The target was ribosome-binding factor A from Escherichia coli: MAKEFGRPQRVAQEMQKEIALILQREIKDPRLGMMTTVSGVEMSRDLAYAKVYVTFLNDKDEDAVKAGIKALQEASGFIRSLLGKAMRLRIVPELTFFYDNSLVEGMRMSNLVTSVVKHDEERRVNPDDSKED

The starting binder was an antibody Fv: VH: QVQLVQSGAEVKKPGSSVKVSCKASGGSISDTRTSWVRQAPGQGLEYLGWIFPEDGWTKYNEKFKGRVTITADKSTSTAYMELSSLRSEDTAVYYCARGTATTVPDENRKAYWGQGTMVTVSS VL: DVVMTQSPLSLPVTLGQPASISCRSSNSFLGSFIGYYLYWFQQRPGQSPRRLIYKASNLDSGVPDRFSGSGSGTDFTLKISRVEAEDVGVYYCMQGFQSPYTFGQGTKLEIK

Modelled complex:
């Protein structure tokens, strides 16, 4: 039994740190002028896909949040390139960015139990400024 | 070891939908992606999307923007692809596949394709 | 979308001779990583595609060792060291790095 097997959670924790650094240091898109925080990362079991949850400093502006998520998604190839170098990965997962608020955090925890909850995330988000991609 | 058997050929009118099934035998579908690929007559291969049945995670080719829905039923080891608002250019053979695009290092994991399902959209 | 460009699109080959098919990726960000996500498929006439090679150079089980894959960066090659009659068909490369996954146009291999 070896300790080096790739657990999705352990990889996800390291990716969260590295993506946060990349967003802080390398991404200069004006749609991300607000401070962006990486609040969590979830990995698929085959390590090929990751959901990246972010928050923005001023999250009351729904249009700014949508624009920020779009900017992150457009930069995902560049982010993956830097992530592969930083973590010395040969296999770099595809990234999908989601806005995280208090309600989405609760659904992220329950997502460890059922995949159907992700399909229905929009119906469980509290009403005001949540968005979905 | 694993065999993927698809539902039979279909002829459809423009504007309708089609749902193609893909049943796996000789193994579970829950621990690997099931992909859908199509091939128009005399043309190359085009990727539609995939599902991870265990988690229900899906990813679709945005070219189809909301017309494709991929689902799975773990209890019957069956995946489904539904294409709505059919057009004549959707006429193609539709394939399901396992292991076609895995990034996990698993040299023993084999790729399997279903026999294909011809969908003809008459204009 | 990442465009995968194959060359040649038609490949007549004399039985017993070598064949070589190239595949190039359009996206420079993928150059250092695409090898891990580069696949080759064979489609014999009237049949479903069959995976030959994964991770650019690893042969699938049951694939004869006359097939080989190589390449790095954005440029990849499938080679058949000695073409046999059963090798007739269309060959596709595919990238699985960035959705939507995309295939090359296909290379039709024929004996002659």
């Amino acid at each position: 039994m070896a300790k080096e097997f790739g657990r999705p959670q352990r990889v996800a924790q390291e990716m969260q740190k590295e993506i946060a650094l990349i967003l802080q240091r390398e991404i200069k898109d004006p749609r991300l002028g607000m401070m962006t925080t990486v609040s969590g990362v979830e990995m698929s079991r085959d390590l090929a896909y990751a959901k990246v949850y972010v928050t923005f400093l001023n999250d009351k502006d729904e249009d700014a949040v949508k624009a920020g998520i779009k900017a992150l998604q457009e930069a995902s190839g560049f982010i993956r390139s830097l992530l592969g170098k930083a973590m010395r990965l040969r296999i770099v997962p595809e990234l999908t960015f989601f806005y995280d608020n208090s309600l989405v955090e609760g659904m992220r925890m329950s997502n460890l139990v059922t995949s159907v909850v992700k399909h229905d995330e929009e119906r469980r988000v509290n009403p005001d400024d949540s968005k979905e991609d | 070891q694993v065999q993927l058997v698809q539902s039979g050929a279909e002829v459809k009118k423009p504007g309708s939908s089609v749902k193609v099934s893909c049943k796996a035998s000789g193994g579970s579908i829950s621990d690997t992606r099931t992909s859908w690929v199509r091939q128009a007559p005399g043309q190359g291969l085009e990727y539609l999307g995939w599902i991870f049945p265990e988690d229900g995670w899906t990813k679709y080719n945005e070219k189809f923007k909301g017309r494709v829905t991929i689902t799975a039923d773990k209890s019957t080891s069956t995946a489904y692809m539904e294409l709505s608002s059919l057009r004549s250019e959707d006429t193609a053979v539709y394939y399901c596949a396992r292991g076609t695009a895995t990034t996990v290092p698993d040299e023993n994991r084999k790729a399997y394709w279903g026999q294909g399902t011809m969908v003809t959209v008459s204009s | 979308d990442v465009v995968m460009t194959q060359s040649p699109l038609s490949l007549p080959v004399t039985l017993g001779q070598p064949a070589s098919i190239s595949c190039r990726s359009s996206n420079s960000f993928l150059g250092s990583f695409i090898g891990y996500y580069l696949y080759w498929f064979q489609q014999r006439p009237g049949q479903s595609p069959r995976r030959l090679i994964y991770k650019a150079s690893n042969l699938d089980s049951g694939v004869p060792d006359r097939f080989s894959g190589s390449g790095s960066g954005t440029d990849f090659t499938l080679k058949i060291s000695r073409v046999e009659a059963e090798d007739v068909g269309v060959y596709y490369c595919m990238q699985g790095f960035q959705s939507p996954y995309t295939f090359g146009q296909g290379t039709k291999l024929e004996i002659k």

Numbering is sequential along each chain, not by an antibody scheme. Binder residues are marked heavy or light; all others belong to the target.

The site comprised a charged loop (S44 to L47), neighbouring strands bearing Y49, K51 and E94, a helical face from S76 to K85, and a second loop (L89 to V92). Initially, the heavy chain mainly covered the first loop and Y49, while the light chain covered the helix and second loop. All structures and effects on binding were computed, not measured.

## Round 1

Heavy R33T, D55Y and G99N, together with light F33Y, were predicted to impair binding severely. Heavy R33 had formed a salt bridge with target D46, which threonine cannot replace. The variant could not be placed reliably, however, so the cause remained unclear.

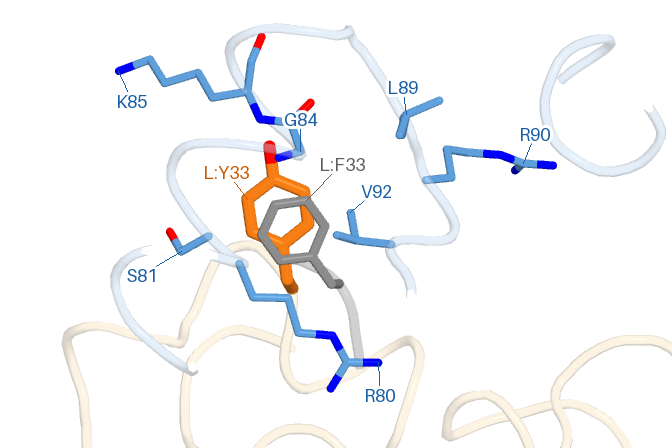
Light F33Y near target S81, G84 and V92, with the old side chain gray, the new one orange and the target blue. Only one of the repeated predictions is pictured each time, with dashes for its possible hydrogen bonds; the description keeps to bonds found in a majority of the models.

## Round 2

Heavy W57F, A101G and T103D with light Y37F were predicted to be tolerated, without gain. In a shifted pose, heavy F57 slid from target E42, M43 and S44 toward T96 and F98, and heavy D103 approached the like-charged D46. New salt bridges to K51 and E94 may have compensated.

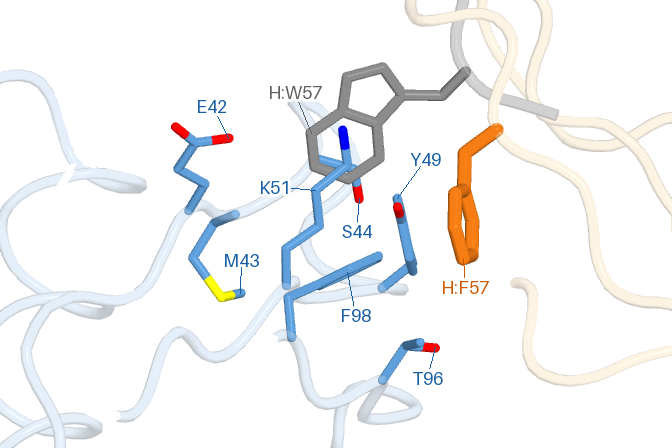
Heavy W57F with target E42, Y49, K51 and F98.

## Round 3

Light F29Y and F33Y left predicted binding essentially unchanged. Both rings kept their packing, and light Y33 added a hydrogen bond to the target K85 backbone. The helical face appeared to accommodate the hydroxyl groups without net benefit.

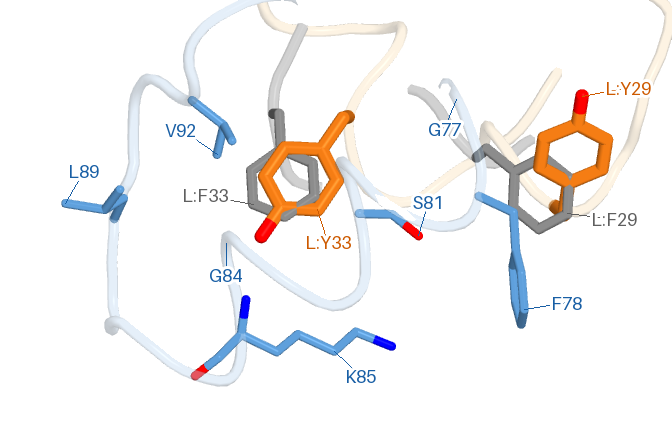
Light F29Y and F33Y with target F78, S81 and K85.

## Round 4

The variant with heavy R33I and T103D and light Y36G and Y37F probably underperformed in silico. It lost the salt bridge to target D46 and both tyrosine hydrogen bonds, to R90 and the V92 backbone. Glycine also left no ring against R90 and I91, plausibly loosening the hold on that loop.

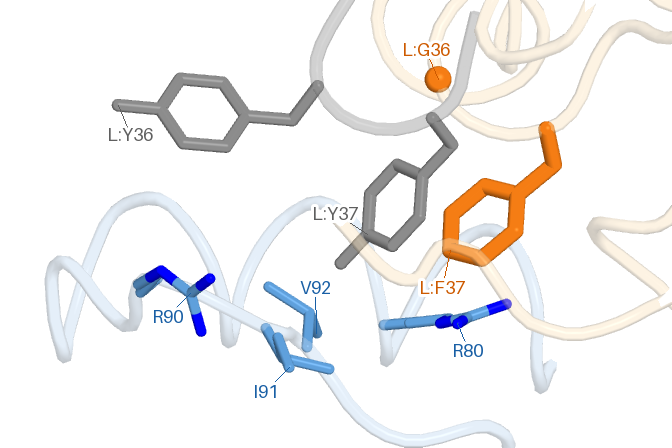
Light Y36G and Y37F with target R80, R90, I91 and V92.

## Round 5

Heavy E54Q with light Y37W was predicted to destabilize the complex. Glutamine reduced the salt bridge with target R45 to a neutral hydrogen bond. Tryptophan lay against I91 and V92 but lacked tyrosine's bond to the V92 backbone. Either polar loss could have mattered.

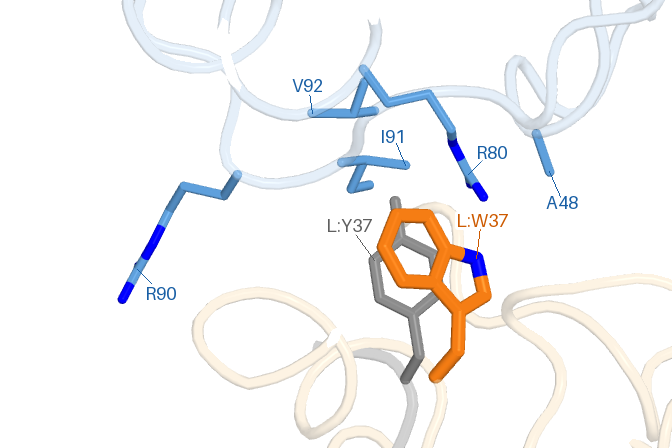
Light Y37W beside target I91 and V92.

## Round 6

Heavy F52K and light Y37D were predicted to be damaging. They formed salt bridges with target D46 and R80, respectively, but the pose moved and the light chain lost aromatic packing on S81, R90 and V92. The charge pairs apparently did not repay that loss, and the starting design remained the current lead.

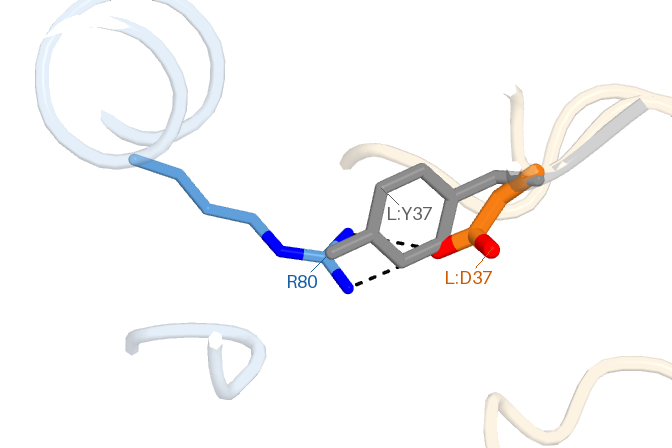
Light Y37D near target R80, with the old binder laid onto the new pose.

## Round 7

Heavy F52V with light F29Y was predicted to improve binding, and this variant became the current lead. Valine only grazed target S44 and D46, where phenylalanine had rested, and light Y29 made less contact with F78. Meanwhile, heavy D55 settled against R45. A smaller side chain may have let the loops fit better, although neither replacement was tested alone.

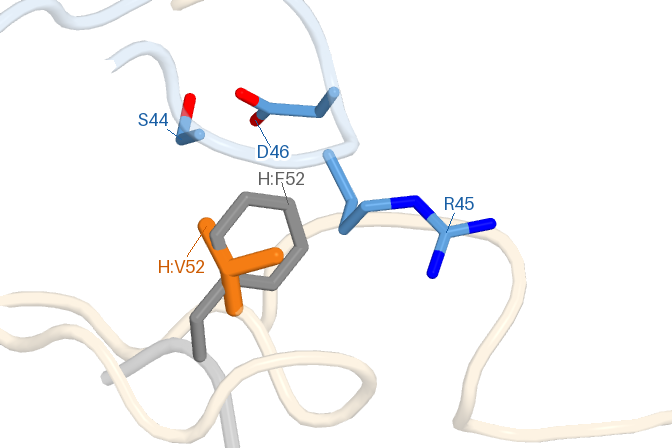
Heavy F52V beside target S44, R45 and D46.

## Round 8

Heavy D55Y and light F33Y together were neutral in silico and were not retained. Heavy Y55 lay against target S44, and light Y33 bonded to the backbone of G84, K85 and L89. As the pose shifted, heavy R33 traded its salt bridge with D46 for one with E94, and some packing on R45 was lost, perhaps offsetting the gains.

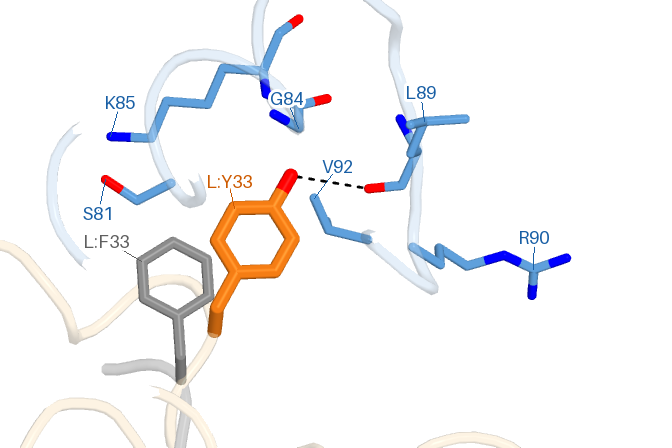
Light F33Y with target G84, K85 and L89.

## Round 9

With heavy R33T, D55Y and K110F and light F33Y, the variant outperformed the current lead in silico and replaced it. Heavy T33 gave up the salt bridge to target D46 for packing and a hydrogen bond with Y49. Both tyrosines repeated their round 8 backbone bonds, while heavy F110 made no lasting contact.

Comparison with round 8 pointed to heavy R33T, heavy K110F or both. Three of these replacements had also appeared in round 1, suggesting that heavy G99N or the earlier background accounted for that result.

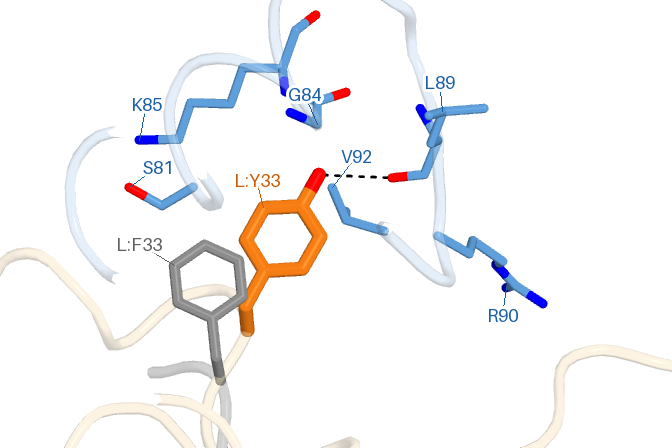
Light F33Y among target G84, K85, L89 and R90.

## Round 10

Heavy A101G and light G96S made no appreciable difference to predicted binding and were set aside. Heavy position 101 stayed clear of the target, and light S96 only brushed R80 and E94, consistent with peripheral roles.

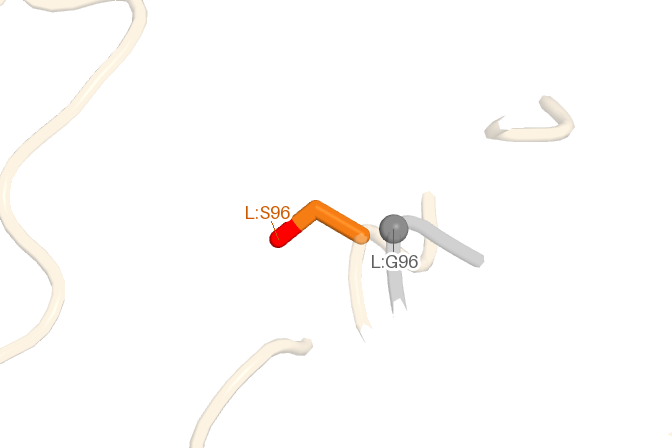
Light G96S, with no target residue close enough to be drawn.

## Round 11

Heavy Y55D and W57F were predicted to destabilize the complex greatly. Aspartate gained a salt bridge with target R45, but phenylalanine no longer reached E42 and M43. Heavy W57F had been tolerated in round 2, in another pose, so the penalty may have reflected a greater need for tryptophan here, the lost tyrosine, or both.

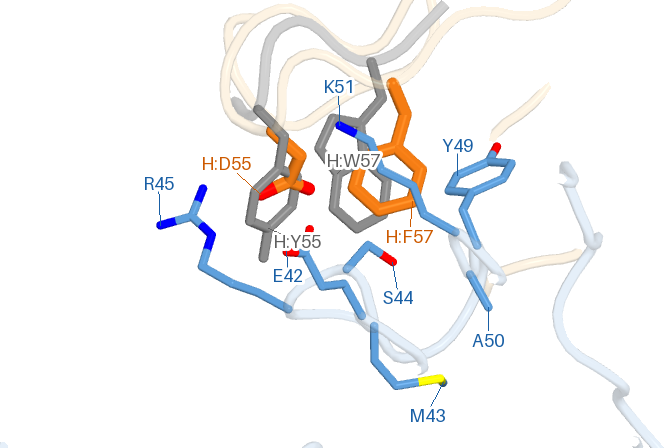
Heavy Y55D and W57F with target E42, M43, R45 and Y49.

## Round 12

Heavy E54V with light Y29V, Y33E and Y36Q underperformed by a wide margin in silico. No reliable pose emerged to explain this. The replacements removed a salt-bridge partner for target R45 and three aromatic rings, including light Y33, whose combined packing and backbone bonding glutamate would be unlikely to reproduce.

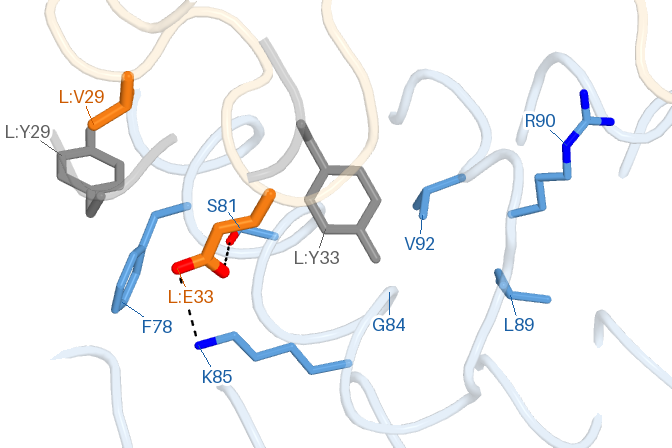
Light Y29V and Y33E with target F78, G84, K85 and L89.

## Round 13

Light L30A and G96S were predicted to be advantageous and were carried forward. Alanine gave up leucine's contact with target G77, which light Y29 took over, while light S96 only skimmed R80. Since light G96S had been part of a neutral pair in round 10, making room beside the helix seemed the likelier explanation, though it was not isolated.

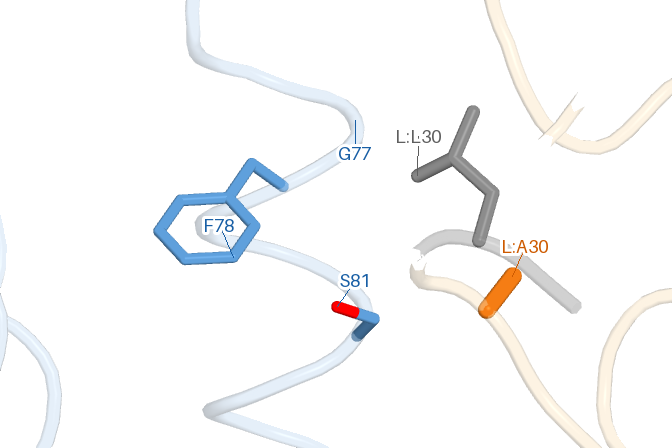
Light L30A near target G77, F78 and S81.

## Round 14

Heavy W57Y and K59S were predicted to be highly damaging and were not kept. Tyrosine failed to cover target E42, M43 and S44 as tryptophan had. Serine, short and uncharged, lost lysine's salt bridge with E94 and its bond to the L95 backbone. Both losses may have contributed.

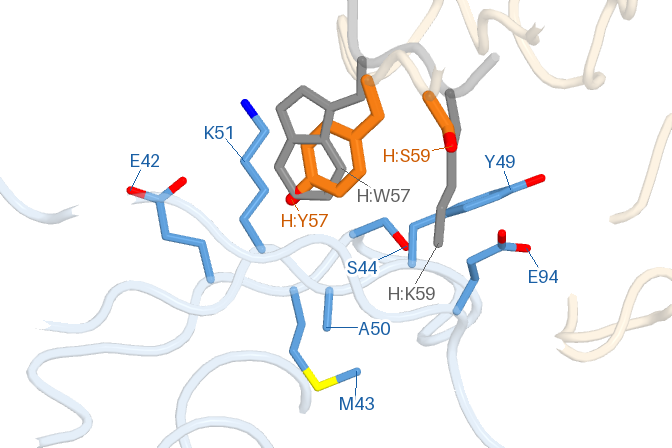
Heavy W57Y and K59S with target E42, M43, Y49 and E94.

## What the predictions favored

The best design came from round 13 and far outperformed the start in silico: VH: QVQLVQSGAEVKKPGSSVKVSCKASGGSISDTTTSWVRQAPGQGLEYLGWIVPEYGWTKYNEKFKGRVTITADKSTSTAYMELSSLRSEDTAVYYCARGTATTVPDENRFAYWGQGTMVTVSS VL: DVVMTQSPLSLPVTLGQPASISCRSSNSYAGSYIGYYLYWFQQRPGQSPRRLIYKASNLDSGVPDRFSGSGSGTDFTLKISRVEAEDVGVYYCMQSFQSPYTFGQGTKLEIK

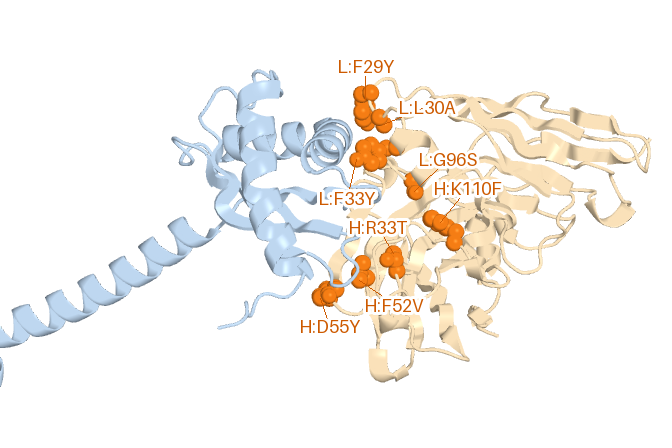
The final complex, with the target pale blue, the binder pale orange and side chains that differ from the start as orange spheres.

This design carried heavy R33T, F52V, D55Y and K110F and light F29Y, L30A, F33Y and G96S.

On the target's strands and first loop, the predictions favored broad aromatics at heavy W57 and Y55, with compact heavy T33 and V52 against target Y49. Complementary charges flanked this patch: heavy E54 for target R45, and heavy K59 for target E94. Along the helix and second loop, they favored tyrosines that both packed and hydrogen-bonded, at light positions 33, 36 and 37. Aromatic light Y29 and F97 covered target G77, with a small residue at light position 30.

The predictions argued against shrinking heavy W57 together with heavy Y55 or K59, stripping the light-chain rings, or placing tryptophan or aspartate at light position 37. Extra salt bridges did not ensure a better design. Because replacements were always combined, these preferences remained inferences that depended on the surrounding sequence.